Side-chain replacements in a minibinder against an ArsR family regulator

The target was an ArsR family transcriptional regulator from Actinomycetes.

Target sequence: MARSAVTRTSQGGEPAQPPSAPARPLRDQYVQVMKALADPVRLDMLRLIGSGDEYACTALETELPVGKSTISYHVKILNHAGLLSVQRRGRNFFYTVHKDVLDFYAPGILERLALALDSE

Starting binder sequence: EISIRDLEEEFDDFLENNDGDENEDVVMFIMNVIWYLADKGPEGADEEEIEEMIKDIEELLKDSDGFSDDTKSILKMLLRYLKQLLEEIRSQ

Co-folded model of the target and the binder:
């Protein structure tokens, strides 16, 4: 029997790349992520920071109508839920959104947040 | 002697008691350093990085005429923590 098919190995191999295993049961981690997402300021932060690869920490106060204590409060909540981390380059600090975590627990949320902005 | 939790608590108290915004860049710098150290944990920041942060804070303190006493106090507490951490790393 002649086979005319080329060797097409689909990428059906197992990417074993869920988000890093949580320190707590998946249900409890899911709740933590949903609680972190349930705030309009935190959604705005995720939209701003997640629009690129990294976001300068000093820009949040300029772009959001909130003060430093409010920024500190919300950043801690996002970090505790595993959605946000901070990186340092010299004297400057940059936030990054863990897009893999967001995609696992709330698929498409950054795209949906960007669409909401476009609608005015 | 000083823990990162002690720093976080002192900084939270500072933010609650400080309505002024004259040193906004320094306050953001302090906030981000504390959060960075808390996120990384004691073994996450390397020796060179800790030395750089110490130098930056010492430079800020040298030129601190515009800072409030509370701002200077939190900078000094942060400096003490970083020097402790550096000493621990060097003694390993």
């Amino acid at each position: 029997m002649a086979r005319s098919a080329v060797t097409r190995t689909s990428q059906g191999g197992e990417p074993a790349q869920p988000p890093s295993a949580p320190a707590r049961p998946l249900r409890d981690q899911y709740v933590q992520v949903m609680k972190a997402l349930a705030d309009p300021v935190r959604l705005d932060m995720l939209r701003l920071i997640g629009s690129g690869d990294e976001y300068a920490c000093t820009a949040l106060e300029t772009e959001l109508p909130v003060g430093k204590s409010t920024i500190s409060y919300h950043v801690k909540i996002l970090n505790h839920a595993g959605l946000l981390s901070v990186q340092r380059r010299g004297r400057n600090f940059f936030y990054t959104v863990h897009k893999d975590v967001l995609d696992f627990y709330a698929p498409g949320i950054l795209e949906r947040l960007a669409l909401a902005l476009d609608s005015e | 002697e000083i823990s990162i939790r002690d720093l976080e608590e002192e900084f939270d108290d500072f933010l609650e008691n400080n309505d002024g915004d004259e040193n906004e860049d320094v306050v953001m710098f302090i906030m981000n350093v504390i959060w960075y150290l808390a996120d990384k944990g004691p073994e996450g920041a390397d020796e060179e990085e800790i030395e750089e942060m110490i130098k930056d804070i010492e430079e800020l303190l040298k030129d601190s005429d515009g800072f409030s006493d509370d701002t200077k106090s939190i900078l000094k507490m942060l400096l003490r923590y970083l020097k402790q951490l550096l000493e621990e790393i060097r003694s390993q």

All complexes described here were computer models, and the binding outcomes were predicted from them rather than measured.

The first design carried Glu59Arg in the binder's third helix, where the glutamate had formed a salt bridge with target Arg91. It was predicted to bind far more weakly than the starting binder, which remained the baseline. No reliable pose emerged, probably because an attraction to Arg91 had become a repulsion.

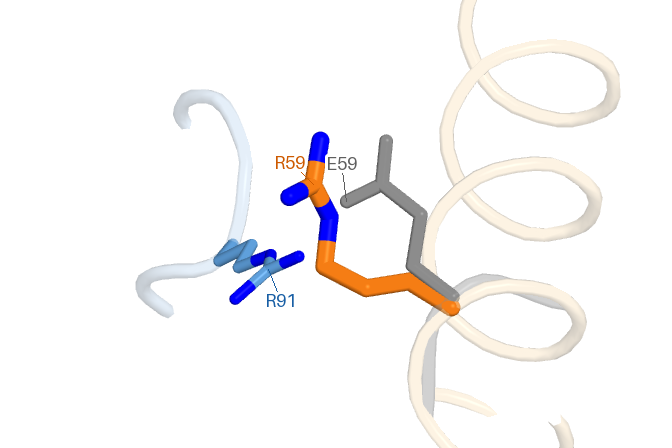
Glu59Arg overlaid on the baseline pose near target Arg91, with the old side chain in gray, the new one in orange and target residues in blue. Dashes in these pictures mark polar contacts in a single prediction; the discussion ignores those that don't recur across predictions.

Asp12Leu + Asp56Tyr altered two binder aspartates: Asp12, in the first helix, had paired with target Lys76, and Asp56, in the third, had lain against and paired with target Arg91. The combination was expected to reduce affinity sharply, and its placement was uncertain. Neither new residue could form a salt bridge, but their separate costs were unknown.

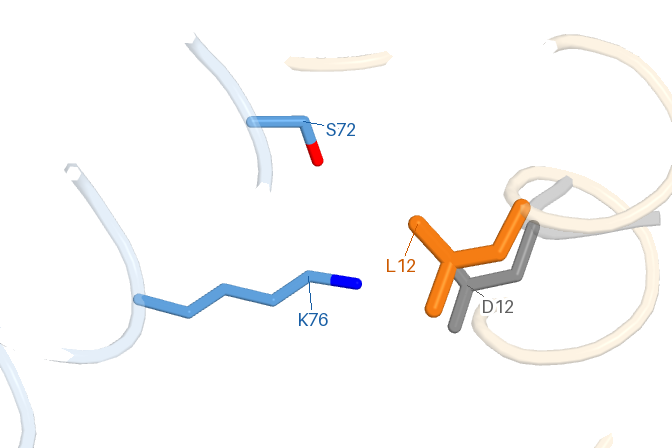
Asp12Leu overlaid on the baseline pose, with target Ser72 and Lys76.

Asp12Leu + Glu59Met placed hydrophobic side chains where the binder had made salt bridges to target Lys76 and Arg91. This design underperformed heavily in silico and also lacked a dependable pose. Those basic residues plausibly needed acidic partners, although the shared Asp12Leu could have accounted for both this result and the previous one.

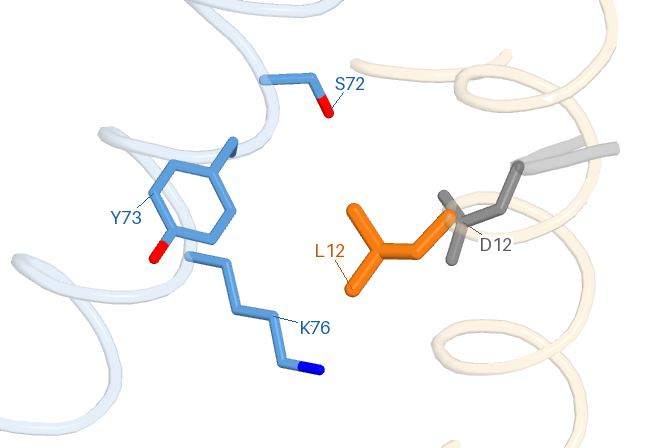
Asp12Leu with target Ser72, Tyr73 and Lys76.

In Val33Ser + Glu49Arg, the second-helix valine had rested on target Phe93, and the third-helix glutamate had paired with target Arg88. Predicted binding was much weaker, and the starting binder stayed the baseline. With no trustworthy pose, the damage could have come from a polar serine beside the aromatic ring, a positive charge beside Arg88, or both.

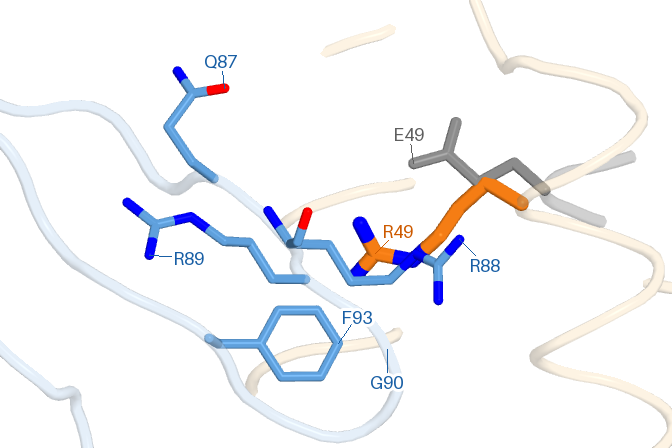
Glu49Arg overlaid on the baseline pose, with target residues including Arg88 and Phe93.

Phe29Tyr + Asn32Gln changed two second-helix residues that had both touched target Phe93. Asn32 had also contacted target Cys57 and hydrogen-bonded to target Tyr95. The pair was predicted to bind more tightly and became the baseline. Tyr29 stayed on Phe93, while Gln32 kept Cys57 and Phe93 but lacked the Tyr95 bond. Binder Met31 moved from target Ser72 to Lys68. These contacts did not explain the gain, and neither replacement could be credited alone.

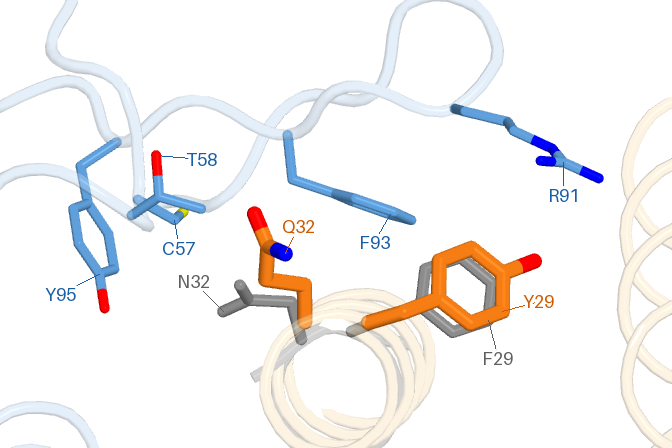
Phe29Tyr and Asn32Gln with target Cys57, Thr58, Arg91, Phe93 and Tyr95.

Met28Phe replaced a second-helix methionine that had lain against target Thr58 and Lys68. The design underperformed the baseline in silico and was set aside. The ring kept both partners and added target Cys57 and Glu61, but binder Leu15 and Met31 lost Lys68. In this pose, the rigid side chain may have gained contact at its neighbors' expense.

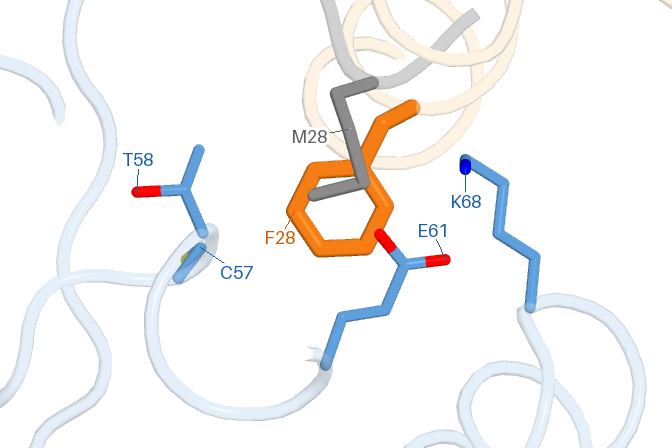
Met28Phe with target Cys57, Thr58, Glu61 and Lys68.

Glu16His affected a first-helix residue that had only grazed target Ser69. It was expected to reduce affinity and was not retained. The histidine made no persistent target contact, so local interactions explained little; losing negative charge near a basic surface was one possible cause.

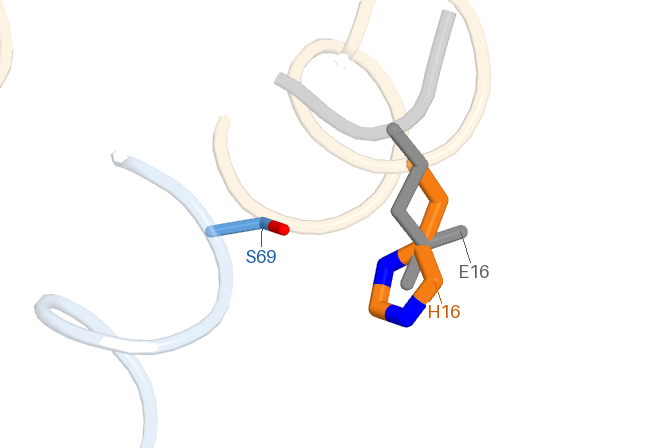
Glu16His with target Ser69.

Trp35Leu shrank a second-helix residue that had covered target Ile71, Ser72, Val75 and Tyr95 and hydrogen-bonded to Ser72. This design outperformed the baseline in silico and replaced it. The binder shifted, setting Leu35 against target Val75, Lys76, Asn79 and Val86. Binder Asp25 gained a salt bridge to target Lys68, Met28 reached Ile71 and Met31 returned to Ser72, while Leu15 and Val27 lost contacts. The compact aliphatic side chain probably suited the two valines and let the helix settle differently.

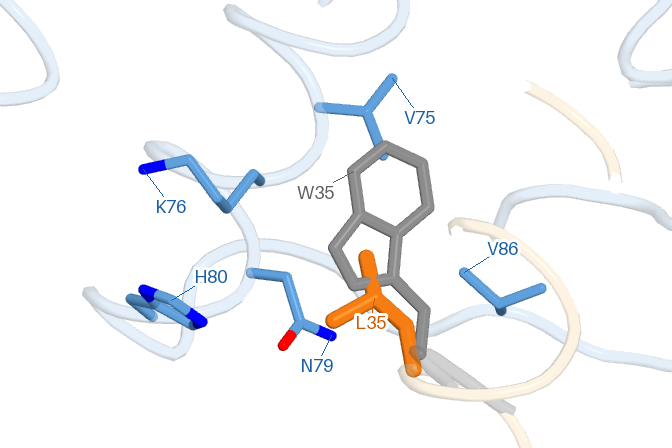
Trp35Leu, with the old binder overlaid on the new pose, beside target Val75, Lys76, Asn79, His80 and Val86.

Tyr36Arg removed a second-helix ring that had spanned Val86, Gln87, Arg88 and Phe93 on the target's strands. A large loss of affinity was predicted, and the baseline stood. The binder could not be placed reliably. Arginine presumably lacked the flat packing surface of tyrosine and brought a like charge close to Arg88.

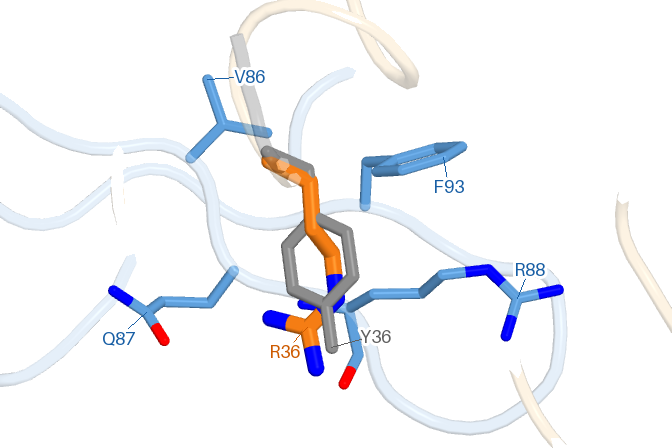
Tyr36Arg overlaid on the baseline pose, with target Val86, Gln87, Arg88 and Phe93.

Leu35Tyr exchanged the binder leucine that had contacted target Val75, Lys76, Asn79 and Val86. The design was predicted to bind far more weakly and was dropped. It yielded no credible pose. A rigid ring with a polar tip may have fitted poorly between the valines, but size alone was an insufficient explanation, since the larger tryptophan had been accommodated in a different pose.

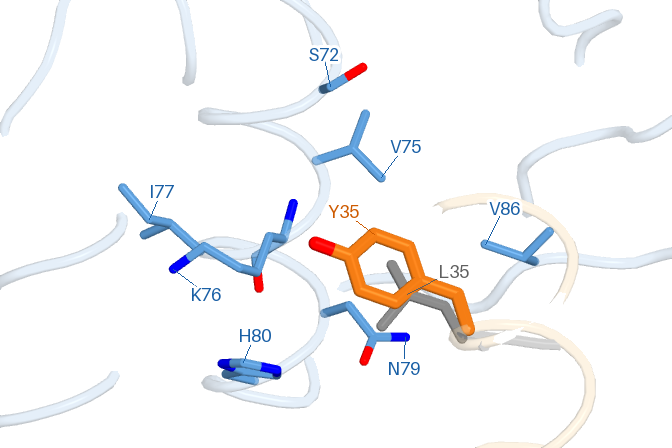
Leu35Tyr overlaid on the baseline pose, with target residues including Val75, Lys76, Asn79 and Val86.

Asp12Asn + Leu35Ile altered the binder's salt-bridge partner for target Lys76 and the same leucine beside Val75 and Val86. The pair underperformed in silico, leaving the baseline unchanged. Asn12 kept only a hydrogen bond to Lys76. Ile35 gained target Ser85 but lost Val75, and binder Asp39 lost its hydrogen bond to target Asn79. Either the missing charge or isoleucine's branching near the backbone could have been responsible.

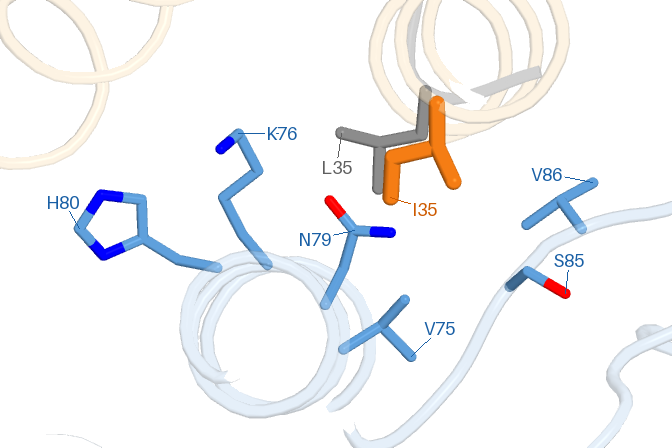
Leu35Ile with target Val75, Lys76, Asn79, His80, Ser85 and Val86.

Glu24Phe replaced a glutamate early in the binder's second helix that had rested against target Lys68 and Ser69. It was expected to reduce affinity greatly and was discarded. The models gave no dependable pose. This polar, positively charged edge of the site likely suited a flexible acid better than a bulky hydrophobic ring.

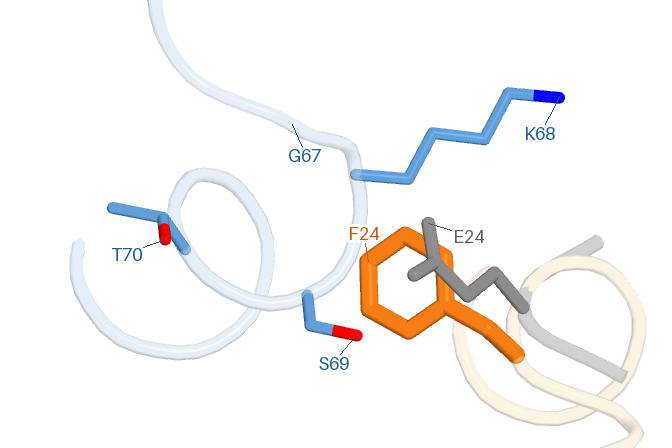
Glu24Phe overlaid on the baseline pose, with target Gly67, Lys68, Ser69 and Thr70.

Met28Ala + Asp39Tyr changed two well-separated positions on the second helix. Met28 had touched target Lys68 and Ile71, while Asp39 had contacted target Ser85 and hydrogen-bonded to Asn79 and the Val86 backbone. The design fell far below the baseline in silico. The pose moved, Ala28 kept only Lys68, Tyr39 merely brushed Ser85, and binder Met31 left target Val75. Lost packing and lost hydrogen bonds were both plausible causes.

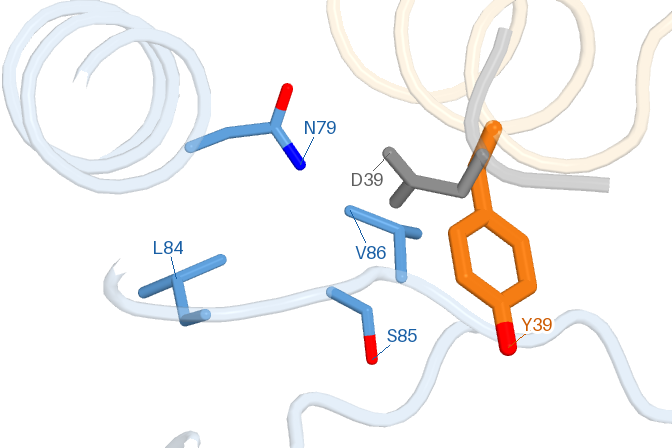
Asp39Tyr with target Asn79, Leu84, Ser85 and Val86.

Met28Phe was next applied to the Leu35 baseline, in which the methionine had lain against target Lys68 and Ile71. It was predicted to bind more tightly and was carried forward. Phe28 contacted target Cys57 and Lys68, binder Glu8 gained a hydrogen bond to target His80, and binder Leu15 and Met31 reached Ser69. Met31 gave up Val75, and Leu35 gave up Asn79 and Val86. Only Trp35Leu distinguished this design from the earlier Phe28 one, suggesting that the shifted pose let the ring fit productively.

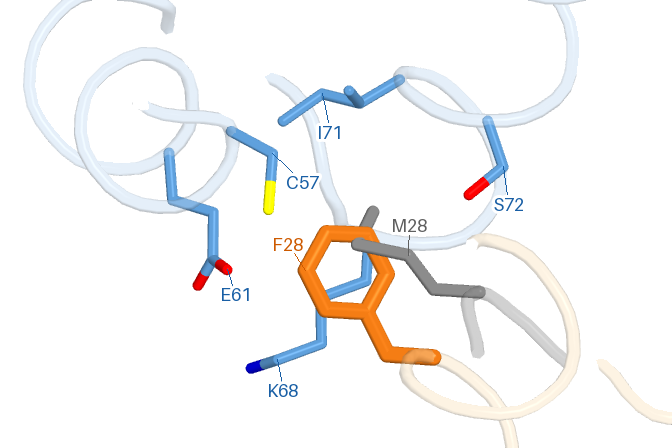
Met28Phe with target Cys57, Glu61, Lys68, Ile71 and Ser72.

Val33Ala trimmed the binder valine that had rested on target Phe93. Predicted affinity dropped steeply, and the valine was kept. Alanine scarcely reached the ring. Binder Leu35 traded target Ser72 for Asn79 and Val86, and the Glu8 bond to His80 and the Leu15 contact with Ser69 disappeared. A small hydrophobic contact thus appeared to steady the wider interface, consistent with the earlier Ser33 design.

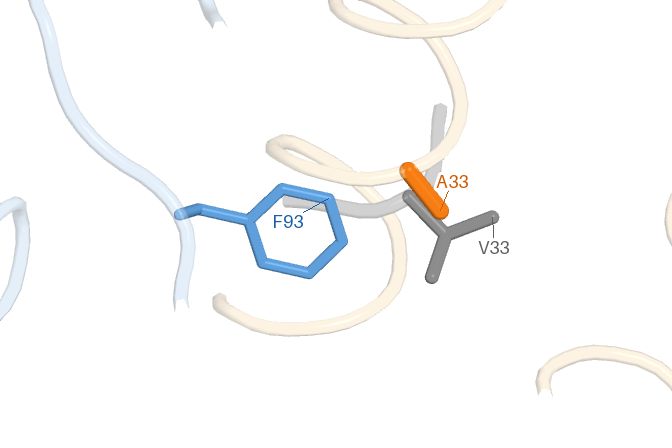
Val33Ala with target Phe93.

Asp39Asn neutralized the binder aspartate that had touched target Ser85 and Val86 and hydrogen-bonded to Asn79 and the Val86 backbone. The design was predicted to bind more weakly and was not adopted. Asn39 kept both hydrogen bonds but no longer packed against Val86. Binder Gln32 lost a hydrogen bond to target Ser72, and Leu15 and Met31 left Ser69, although new contacts formed with target Ile71, Val75 and Lys76. The charged carboxylate may have been the stronger hydrogen-bond acceptor.

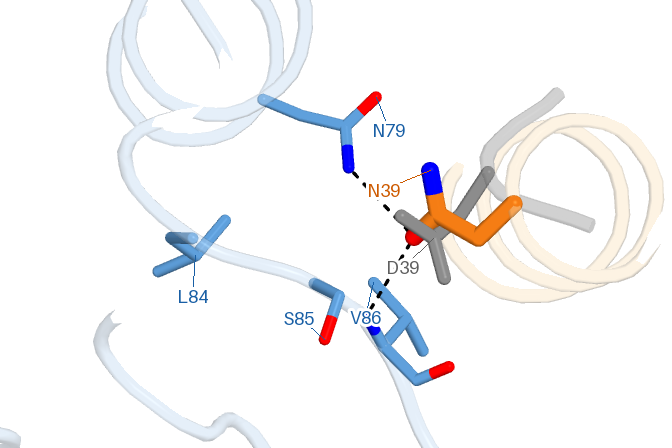
Asp39Asn with target Asn79, Leu84, Ser85 and Val86.

The best design overall carried Met28Phe + Phe29Tyr + Asn32Gln + Trp35Leu. It was predicted to bind far more tightly than the starting binder, with a confidently modeled interface.

Final binder sequence: EISIRDLEEEFDDFLENNDGDENEDVVFYIMQVILYLADKGPEGADEEEIEEMIKDIEELLKDSDGFSDDTKSILKMLLRYLKQLLEEIRSQ

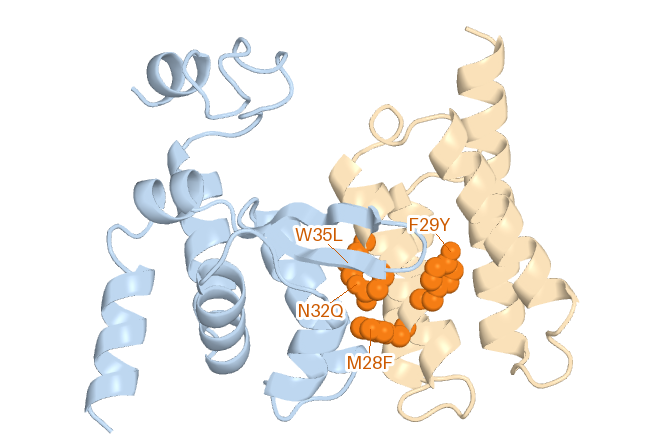
The final complex, with the target in pale blue, the binder in pale orange and side chains differing from the start as orange spheres.

The predictions favored a binder whose second helix carried the packing. This meant leucine at position 35 against target Ser72, Val75 and Lys76, and valine at 33 and tyrosine at 36 on Phe93 and the adjacent strand. Phenylalanine at 28, against target Cys57 and Lys68, helped with Leu35 but not with Trp35. Tyr29 and Gln32 were favored as a pair and ended beside Phe93, with Gln32 hydrogen-bonded to target Ser72 and Tyr95.

Around this core, the models favored acidic binder residues: Asp12 toward target Lys76, Glu24 and Asp25 toward Lys68, Asp39 toward Asn79 and the Val86 backbone, Glu49 and Glu52 toward Arg88, and Asp56 and Glu59 toward Arg91. Support was most direct at positions 24, 39 and 59; the others were changed only in combination or left untested. The predictions argued against removing these charges or that of Glu16, placing arginine near target Arg88 or Arg91, shrinking Val33, and putting tyrosine at position 35.